# Designing a minibinder against gluconokinase

The binder covered a mixed surface on Falsirhodobacter gluconokinase, where nonpolar side chains lay among acidic and polar ones across short helices, a strand and several loops. The starting design was a helical minibinder of 73 residues.

Target sequence: MVLMGVSGCGKTTVGNALAAAIGLPYLDGDILHSDAAVAKMAKGIPLTDEDRWPWLRRVGAALAEQPRILGCSALKRAYRDLLRQEAGEILFIHLTGAPGVIAERMRRRSGHFMPEVLLQSQLADLQPPGPDEMAAPVDIDQPVEGIVRDIQLAMARAEASR

Starting binder: QISEEEREELAAIVLALMRIIRFLQDELDRVAREPGFRDSPEGKRRMKILNKIQMILFMALEDLRDELYYGRQ

Predicted complex (target, then binder):
Amino acid sequence: MVLMGVSGCGKTTVGNALAAAIGLPYLDGDILHSDAAVAKMAKGIPLTDEDRWPWLRRVGAALAEQPRILGCSALKRAYRDLLRQEAGEILFIHLTGAPGVIAERMRRRSGHFMPEVLLQSQLADLQPPGPDEMAAPVDIDQPVEGIVRDIQLAMARAEASR
Amino acid sequence: QISEEEREELAAIVLALMRIIRFLQDELDRVAREPGFRDSPEGKRRMKILNKIQMILFMALEDLRDELYYGRQ
């Protein structure tokens, strides 16, 4: 299972709460970037899609190795297609909300400037899951307990459709 | 704006943090694959402690990455 969405949607907080509720480990997909990719980002050089393909293959391998909750933005359809190619069937939970809700969560969590610019860039990249993808949107504008409950309902529906 | 030297130090800290998190993840995966121990009281307590530590480190990683983006702006 992948928790997807833009930065500030709460993947880490929700992922840890869900891990506790269902007994699966949470993994932040960002830790699977190569040292070279991290060094490039630290120099302020944007990653290209060519930089992302090896990383996404590592994410897919981690999903195939054992059942887990994996946090990965997975904003583009091509990224999700590669993950399914590597790991087979994946339920994508799209943590979503109004841009204002996401922006407010980013301000409260980070205290950093310019969350609007980062958010707008990620929203521009976002290709929401299509009707042919095994995915469910989950609204973040509620307590984390409600988000976890809605994810568990989506998991039950996906299991019943098998 | 952070200086180039500060940016390099921050990047080195991010890499070190990622390596610690990868080590913790490898430990969590090892426990999850051990028959019996994972479901024992001791295994459950170990998983809870390791997950708590890893959550703290994931949140620190997020903040440090935001600092690199912030200094970029």

All structures were computed, and all outcomes came from comparing predicted interfaces, not from measurement. Each mutant was made from the baseline, the best design so far, and replaced it only if predicted to bind better. Residues written like D35 belong to the target unless marked as the binder's; substitutions are always in the binder.

## Mutant 1

The first substitution was M to A at position 55, where the methionine had packed against the target's N16. Its predicted effect was to leave binding about as it was, and the baseline stood. Alanine still reached N16, suggesting that the longer side chain had added little.

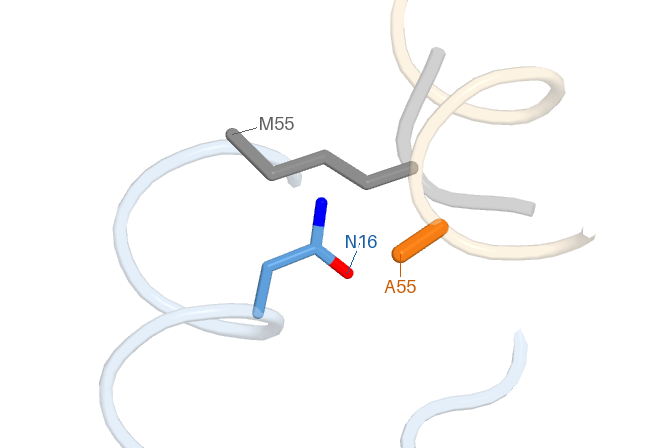
M to A at position 55 beside N16, with the old side chain gray, the new one orange and target residues blue. The close-ups each come from a single predicted structure, whose polar contacts are dashed; the discussion ignores those that don't recur across predictions.

## Mutant 2

I to E at position 13 replaced a residue with no steady target contact. Adding it was expected to make binding essentially no different, so it was not kept. The glutamate found no partner either.

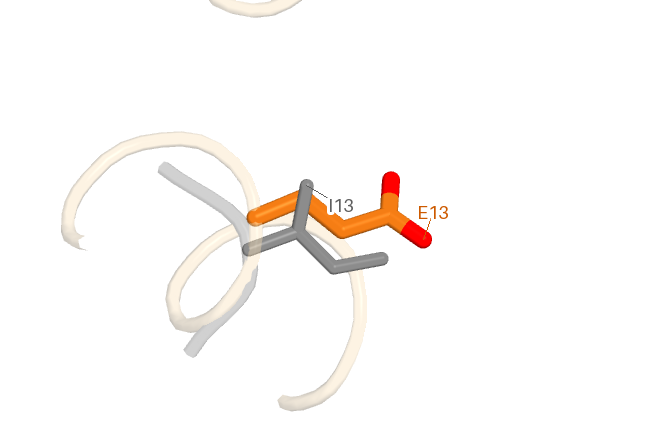
I to E at position 13, with no target residue near enough to draw.

## Mutant 3

R to K at position 65 came with R to N at position 72. The first arginine had formed salt bridges with D28 and D30; the second had hydrogen-bonded to the G44 backbone. With both included, the binder was predicted to track the baseline closely, and neither was retained. Lysine preserved both salt bridges, while asparagine lost G44 at little apparent cost.

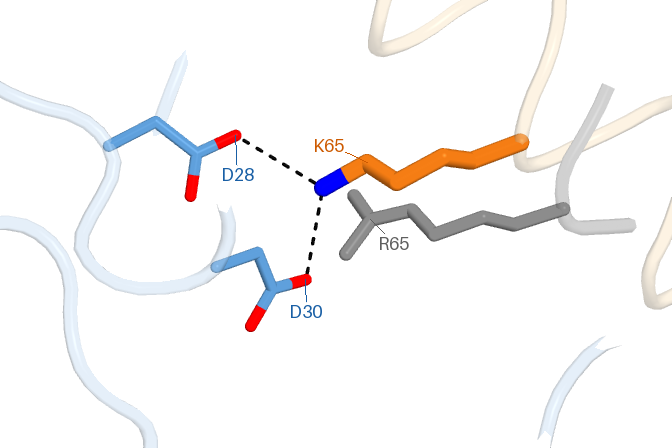
R to K at position 65, with D28 and D30.

## Mutant 4

This mutant combined M to F at position 18, Q to F at position 25 and A to Q at position 32. The old residues had touched I31 and V38, L27, and (faintly) Q66, respectively. The set seemed to diminish predicted affinity and was dropped. No reliable bound structure emerged to show why.

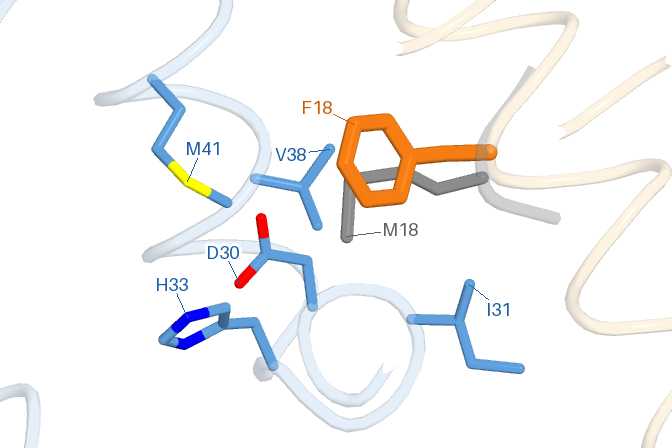
M to F at position 18, with I31, H33 and V38.

## Mutant 5

Four substitutions came together: M to A at position 55, F to I at position 58, R to M at position 65 and R to A at position 72. The old residues had contacted, in turn, N16; Y26, L27, D28 and I31; D28 and D30; and G44. On this prediction, the set would make binding about the same, and the baseline remained. The binder shifted, placing isoleucine against T12 and D28 and methionine against M41. New packing may have offset the lost salt bridges.

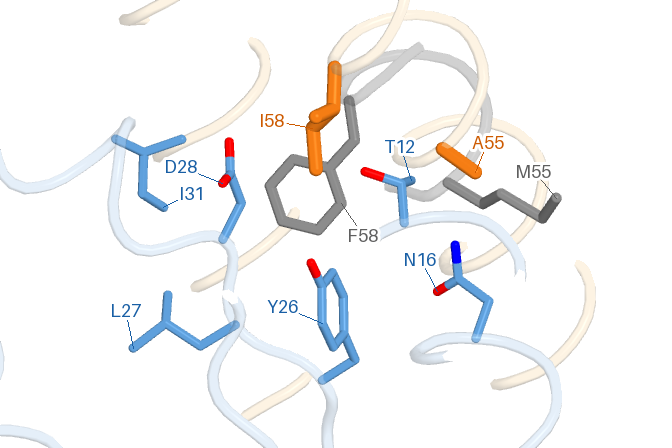
F to I at position 58 and M to A at position 55, with T12, N16, Y26 and D28.

## Mutant 6

The substitutions were M to R at position 18, M to Y at position 55, R to M at position 65 and Y to F at position 70. The original residues had met I31 and V38; N16; D28 and D30; and F113, respectively. Bearing all four, the binder was predicted to bind more strongly and became the baseline.

In a shifted pose, arginine kept the packing on I31 and V38, formed a salt bridge with D35 and hydrogen-bonded to the D30 and H33 backbone. Its long stem and charged tip plausibly suited this partly nonpolar, partly acidic patch. Tyrosine covered T12, T13 and N16, hydrogen-bonding to T13. Methionine met M41, and phenylalanine lay across F113, M114 and P115. No single substitution could be credited.

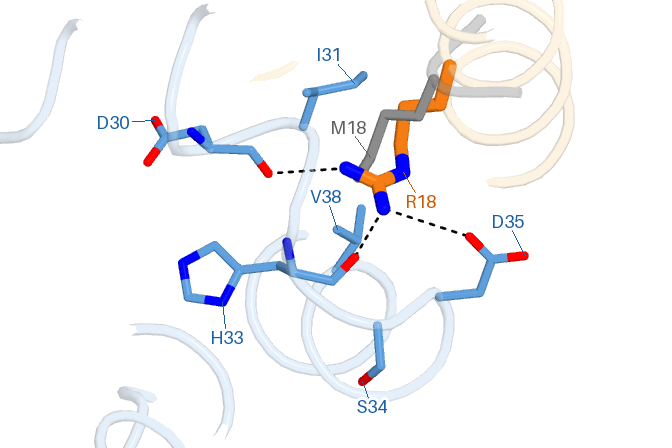
M to R at position 18, with D30, I31, H33, D35 and V38.

## Mutant 7

L to R at position 15, Q to F at position 54 and Y to H at position 55 altered residues touching D35, the Y26 backbone, and T12, T13 and N16, respectively. Their modelled effect was to weaken binding, and they were discarded. The complex was too uncertain to reveal a cause.

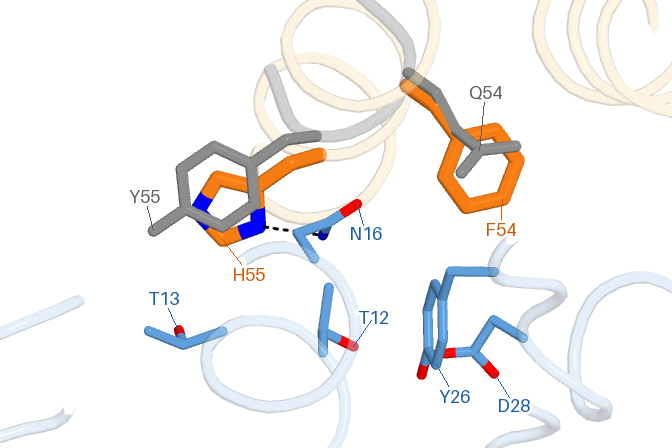
Y to H at position 55 and Q to F at position 54, with T12, T13, N16 and Y26.

## Mutant 8

R to N at position 18 removed the arginine paired with D35, and D to Y at position 29 removed an aspartate bonded to Q66 and R68. Adding both was expected to make binding weaker, so the baseline held. No dependable pose was found, though neither replacement carried the charge for its predecessor's salt bridge.

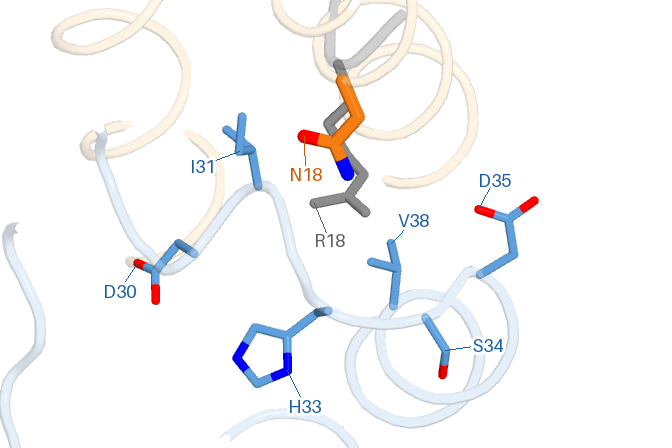
R to N at position 18, with I31, H33, D35 and V38.

## Mutant 9

L to K at position 15 accompanied R to A at position 72. Leucine had rested on D35, and arginine had only grazed G44. With this pair included, the binder was predicted to outbind the baseline, which it replaced. Lysine only brushed D35, alanine packed against K43, and the binder's Q73 gained a hydrogen bond to the G44 backbone. A smaller residue may have let the binder's tail settle closer, though neither change was tested alone.

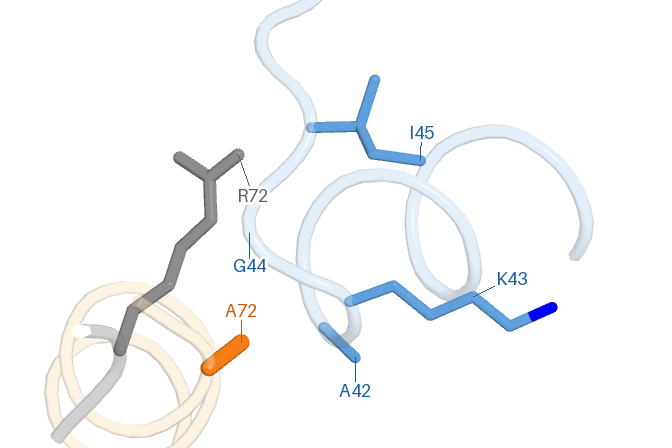
R to A at position 72, with K43 and G44.

## Mutant 10

M to F at position 47 changed a helix 3 residue that had scarcely reached G23, L24 and P25. It seemed to enhance predicted affinity and was carried forward. The ring packed against all three and A19, while the binder's N51 gained hydrogen bonds to N16. A broad, rigid side chain probably covered this nonpolar patch better than flexible methionine.

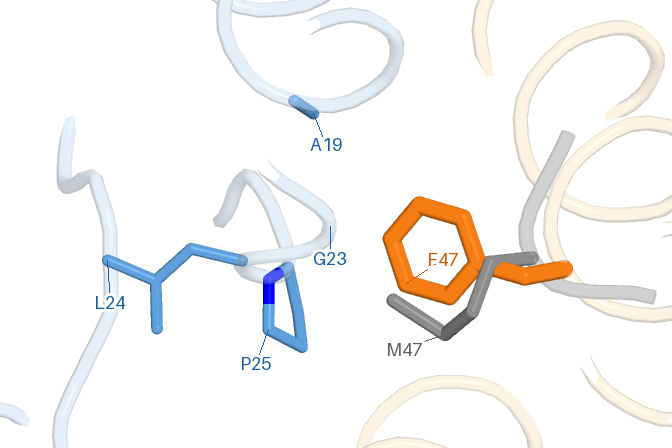
M to F at position 47, with A19, G23, L24 and P25.

## Mutant 11

M to N at position 65 replaced a methionine now packed against V38, M41 and A42. On this prediction, it would make binding weaker, and it was rejected. Asparagine made no steady contact, and the binder's R18 lost its salt bridge with D35. Arginine, lysine and methionine had all reached the target from here, so asparagine was probably too short.

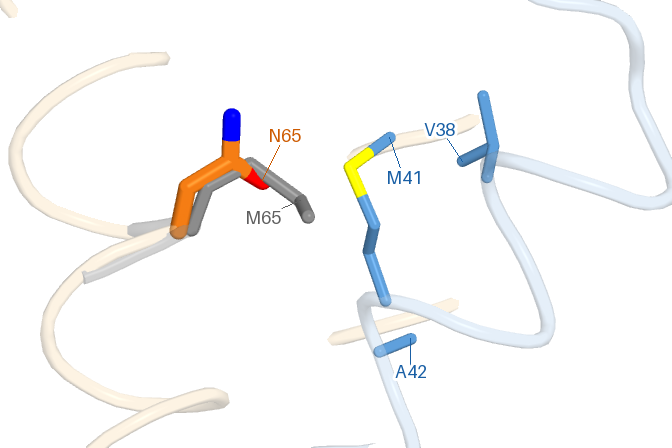
M to N at position 65, with V38, M41 and A42.

## Mutant 12

A to L at position 32 was paired with D to W at position 63. Alanine had touched P25, and aspartate had formed a salt bridge with R109. Bearing both, the binder was predicted to bind less strongly, leaving the baseline in place. Leucine still met only P25, and tryptophan hardly reached R109. The lost charge pair was one plausible cause.

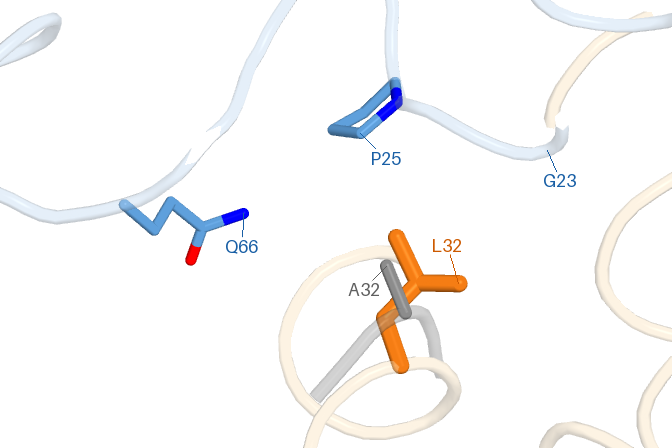
A to L at position 32, with G23, P25 and Q66.

## Mutant 13

Y to N at position 55 and Q to L at position 73 changed the residues hydrogen-bonded to T13 and the G44 backbone. Their computed effect was to weaken binding greatly, and neither was kept. Asparagine bonded to N16 but left T12 and T13, while leucine made no lasting contact. Either loss could have mattered.

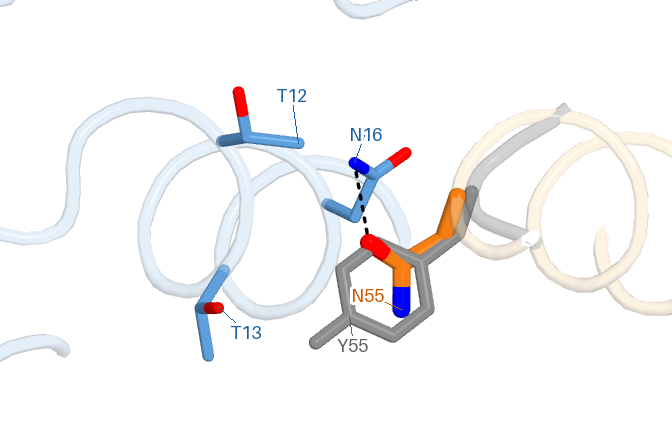
Y to N at position 55, with T12, T13 and N16.

## Mutant 14

F to K at position 47 and F to Q at position 70 replaced rings lying on the patch from A19 to P25 and on P115 and L118. Adding them was expected to make binding much weaker, so both were dropped. The binder shifted; glutamine retained its neighbours, but lysine lost contact altogether. A charged side chain probably suited that nonpolar patch poorly.

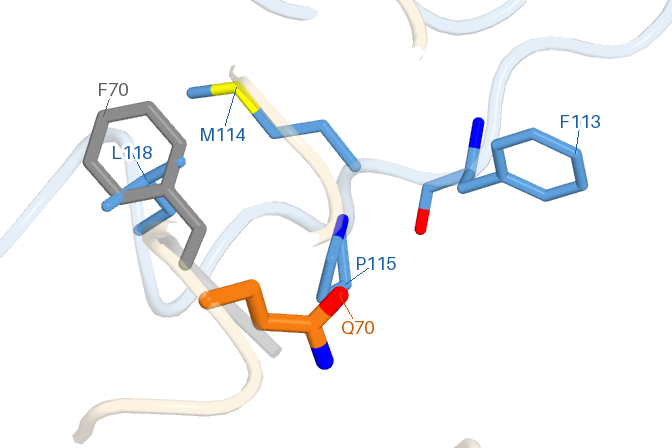
F to Q at position 70, with P115 and L118 and the old binder overlaid on the new pose.

## Mutant 15

The substitutions were L to I at position 28, Q to N at position 54 and Y to A at position 55. The old residues had met P25; the Y26 backbone; and T12, T13 and N16. With these included, the binder was predicted to underperform the baseline and was set aside. The first two kept their contacts, but alanine reached only N16. Unlike methionine in mutant 1, tyrosine apparently had useful contacts to lose.

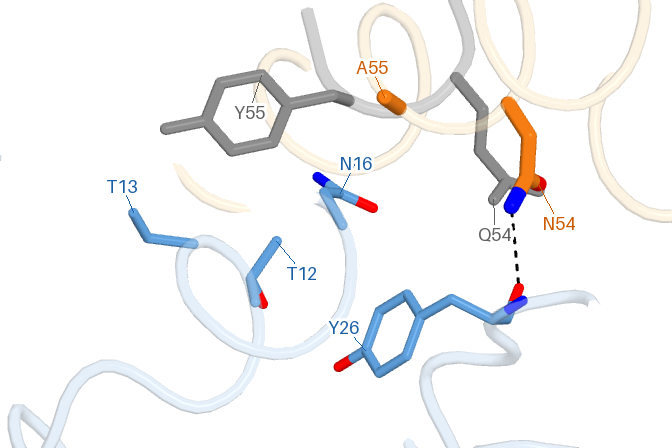
Y to A at position 55 and Q to N at position 54, with T12, T13, N16 and Y26.

## Mutant 16

This mutant joined R to N at position 18, Y to R at position 55 and E to S at position 67. Arginine had spanned I31, H33, D35 and V38, tyrosine had covered T12, T13 and N16, and glutamate had lacked a steady partner. The combination seemed to diminish predicted affinity sharply and was discarded. Asparagine retained only I31, the new arginine only N16, and serine merely grazed F113. Thinning two contact clusters at once probably explained the large drop.

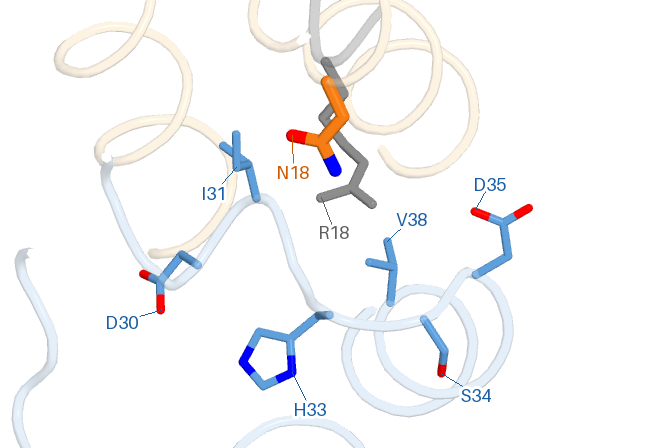
R to N at position 18, with I31, H33, D35 and V38.

## Mutant 17

K to Y at position 15, A to M at position 32 and A to V at position 72 changed residues lightly touching D35, packing on P25, and skimming K43 and G44, respectively. On this prediction, they would make binding weaker, so the baseline stayed. Tyrosine packed on D35 and V38, methionine on P25, and valine on K43 and G44. These fuller contacts did not explain the decline.

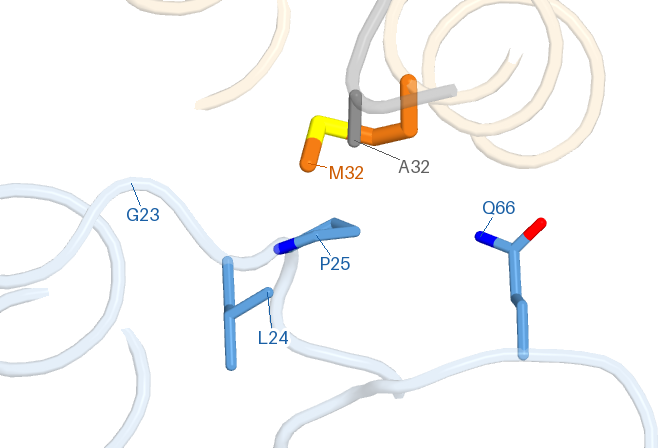
A to M at position 32, with P25 and Q66.

## Mutant 18

K to R at position 48, F to I at position 58 and L to K at position 61 were made together. Lysine had held no steady contact, phenylalanine had packed on T12, Y26 and D28, and leucine had just reached I31. Bearing these substitutions, the binder was predicted to bind more strongly and became the baseline. Arginine stayed clear of the target, isoleucine kept the same partners, and the new lysine formed a salt bridge with D28. That pairing was a likely contributor, though it was never isolated.

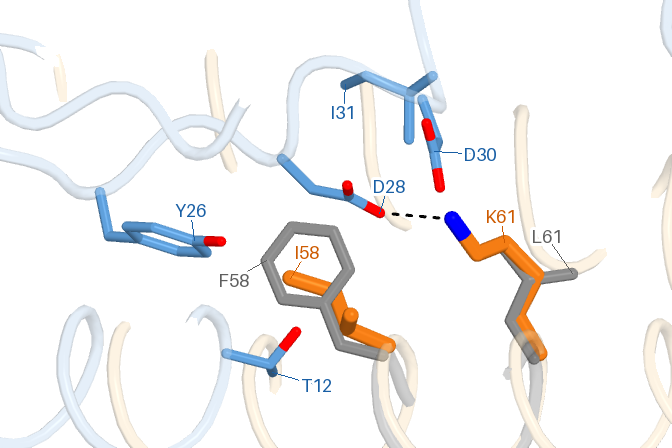
F to I at position 58 and L to K at position 61, with T12, Y26, D28 and I31.

## What the predictions favored

Mutant 18, which inherited the substitutions of mutants 6, 9 and 10, was the best design. It was predicted to bind far better than the start, with a confidently modelled interface.

Final binder: QISEEEREELAAIVKALRRIIRFLQDELDRVAREPGFRDSPEGKRRFRILNKIQYILIMAKEDLMDELYFGAQ

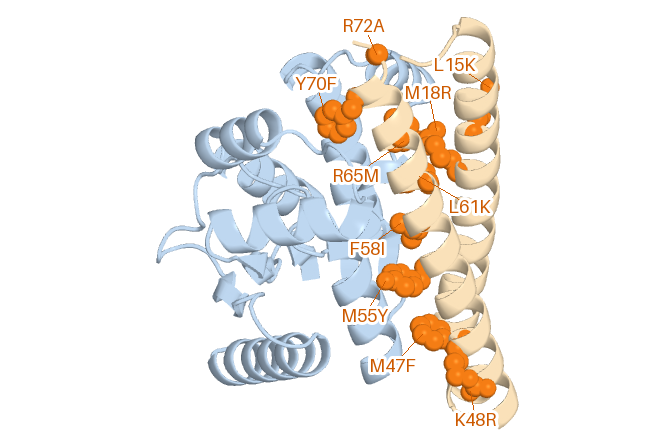
The final complex, with the target pale blue, the binder pale orange and side chains that differ from the start as orange spheres.

The clearest preferences came from single substitutions: an aromatic ring at binder position 47 against G23, L24 and P25, and a long side chain at position 65, where methionine met V38, M41 and A42. Combined substitutions pointed to tyrosine at position 55 over T12, T13 and N16, arginine at position 18 for D35 and the nearby backbone, and lysine at position 61 for D28. Nonpolar residues at positions 58 and 70 completed the packing.

The predictions disfavored asparagine at position 65. They also disfavored combinations that shortened position 18, replaced the tyrosine at 55, put a charge at 47, enlarged the alanine at 32, or removed the aspartates at 29 and 63. Overall, they favored broad side chains on the target's uncharged patches and long, positive ones beside its aspartates.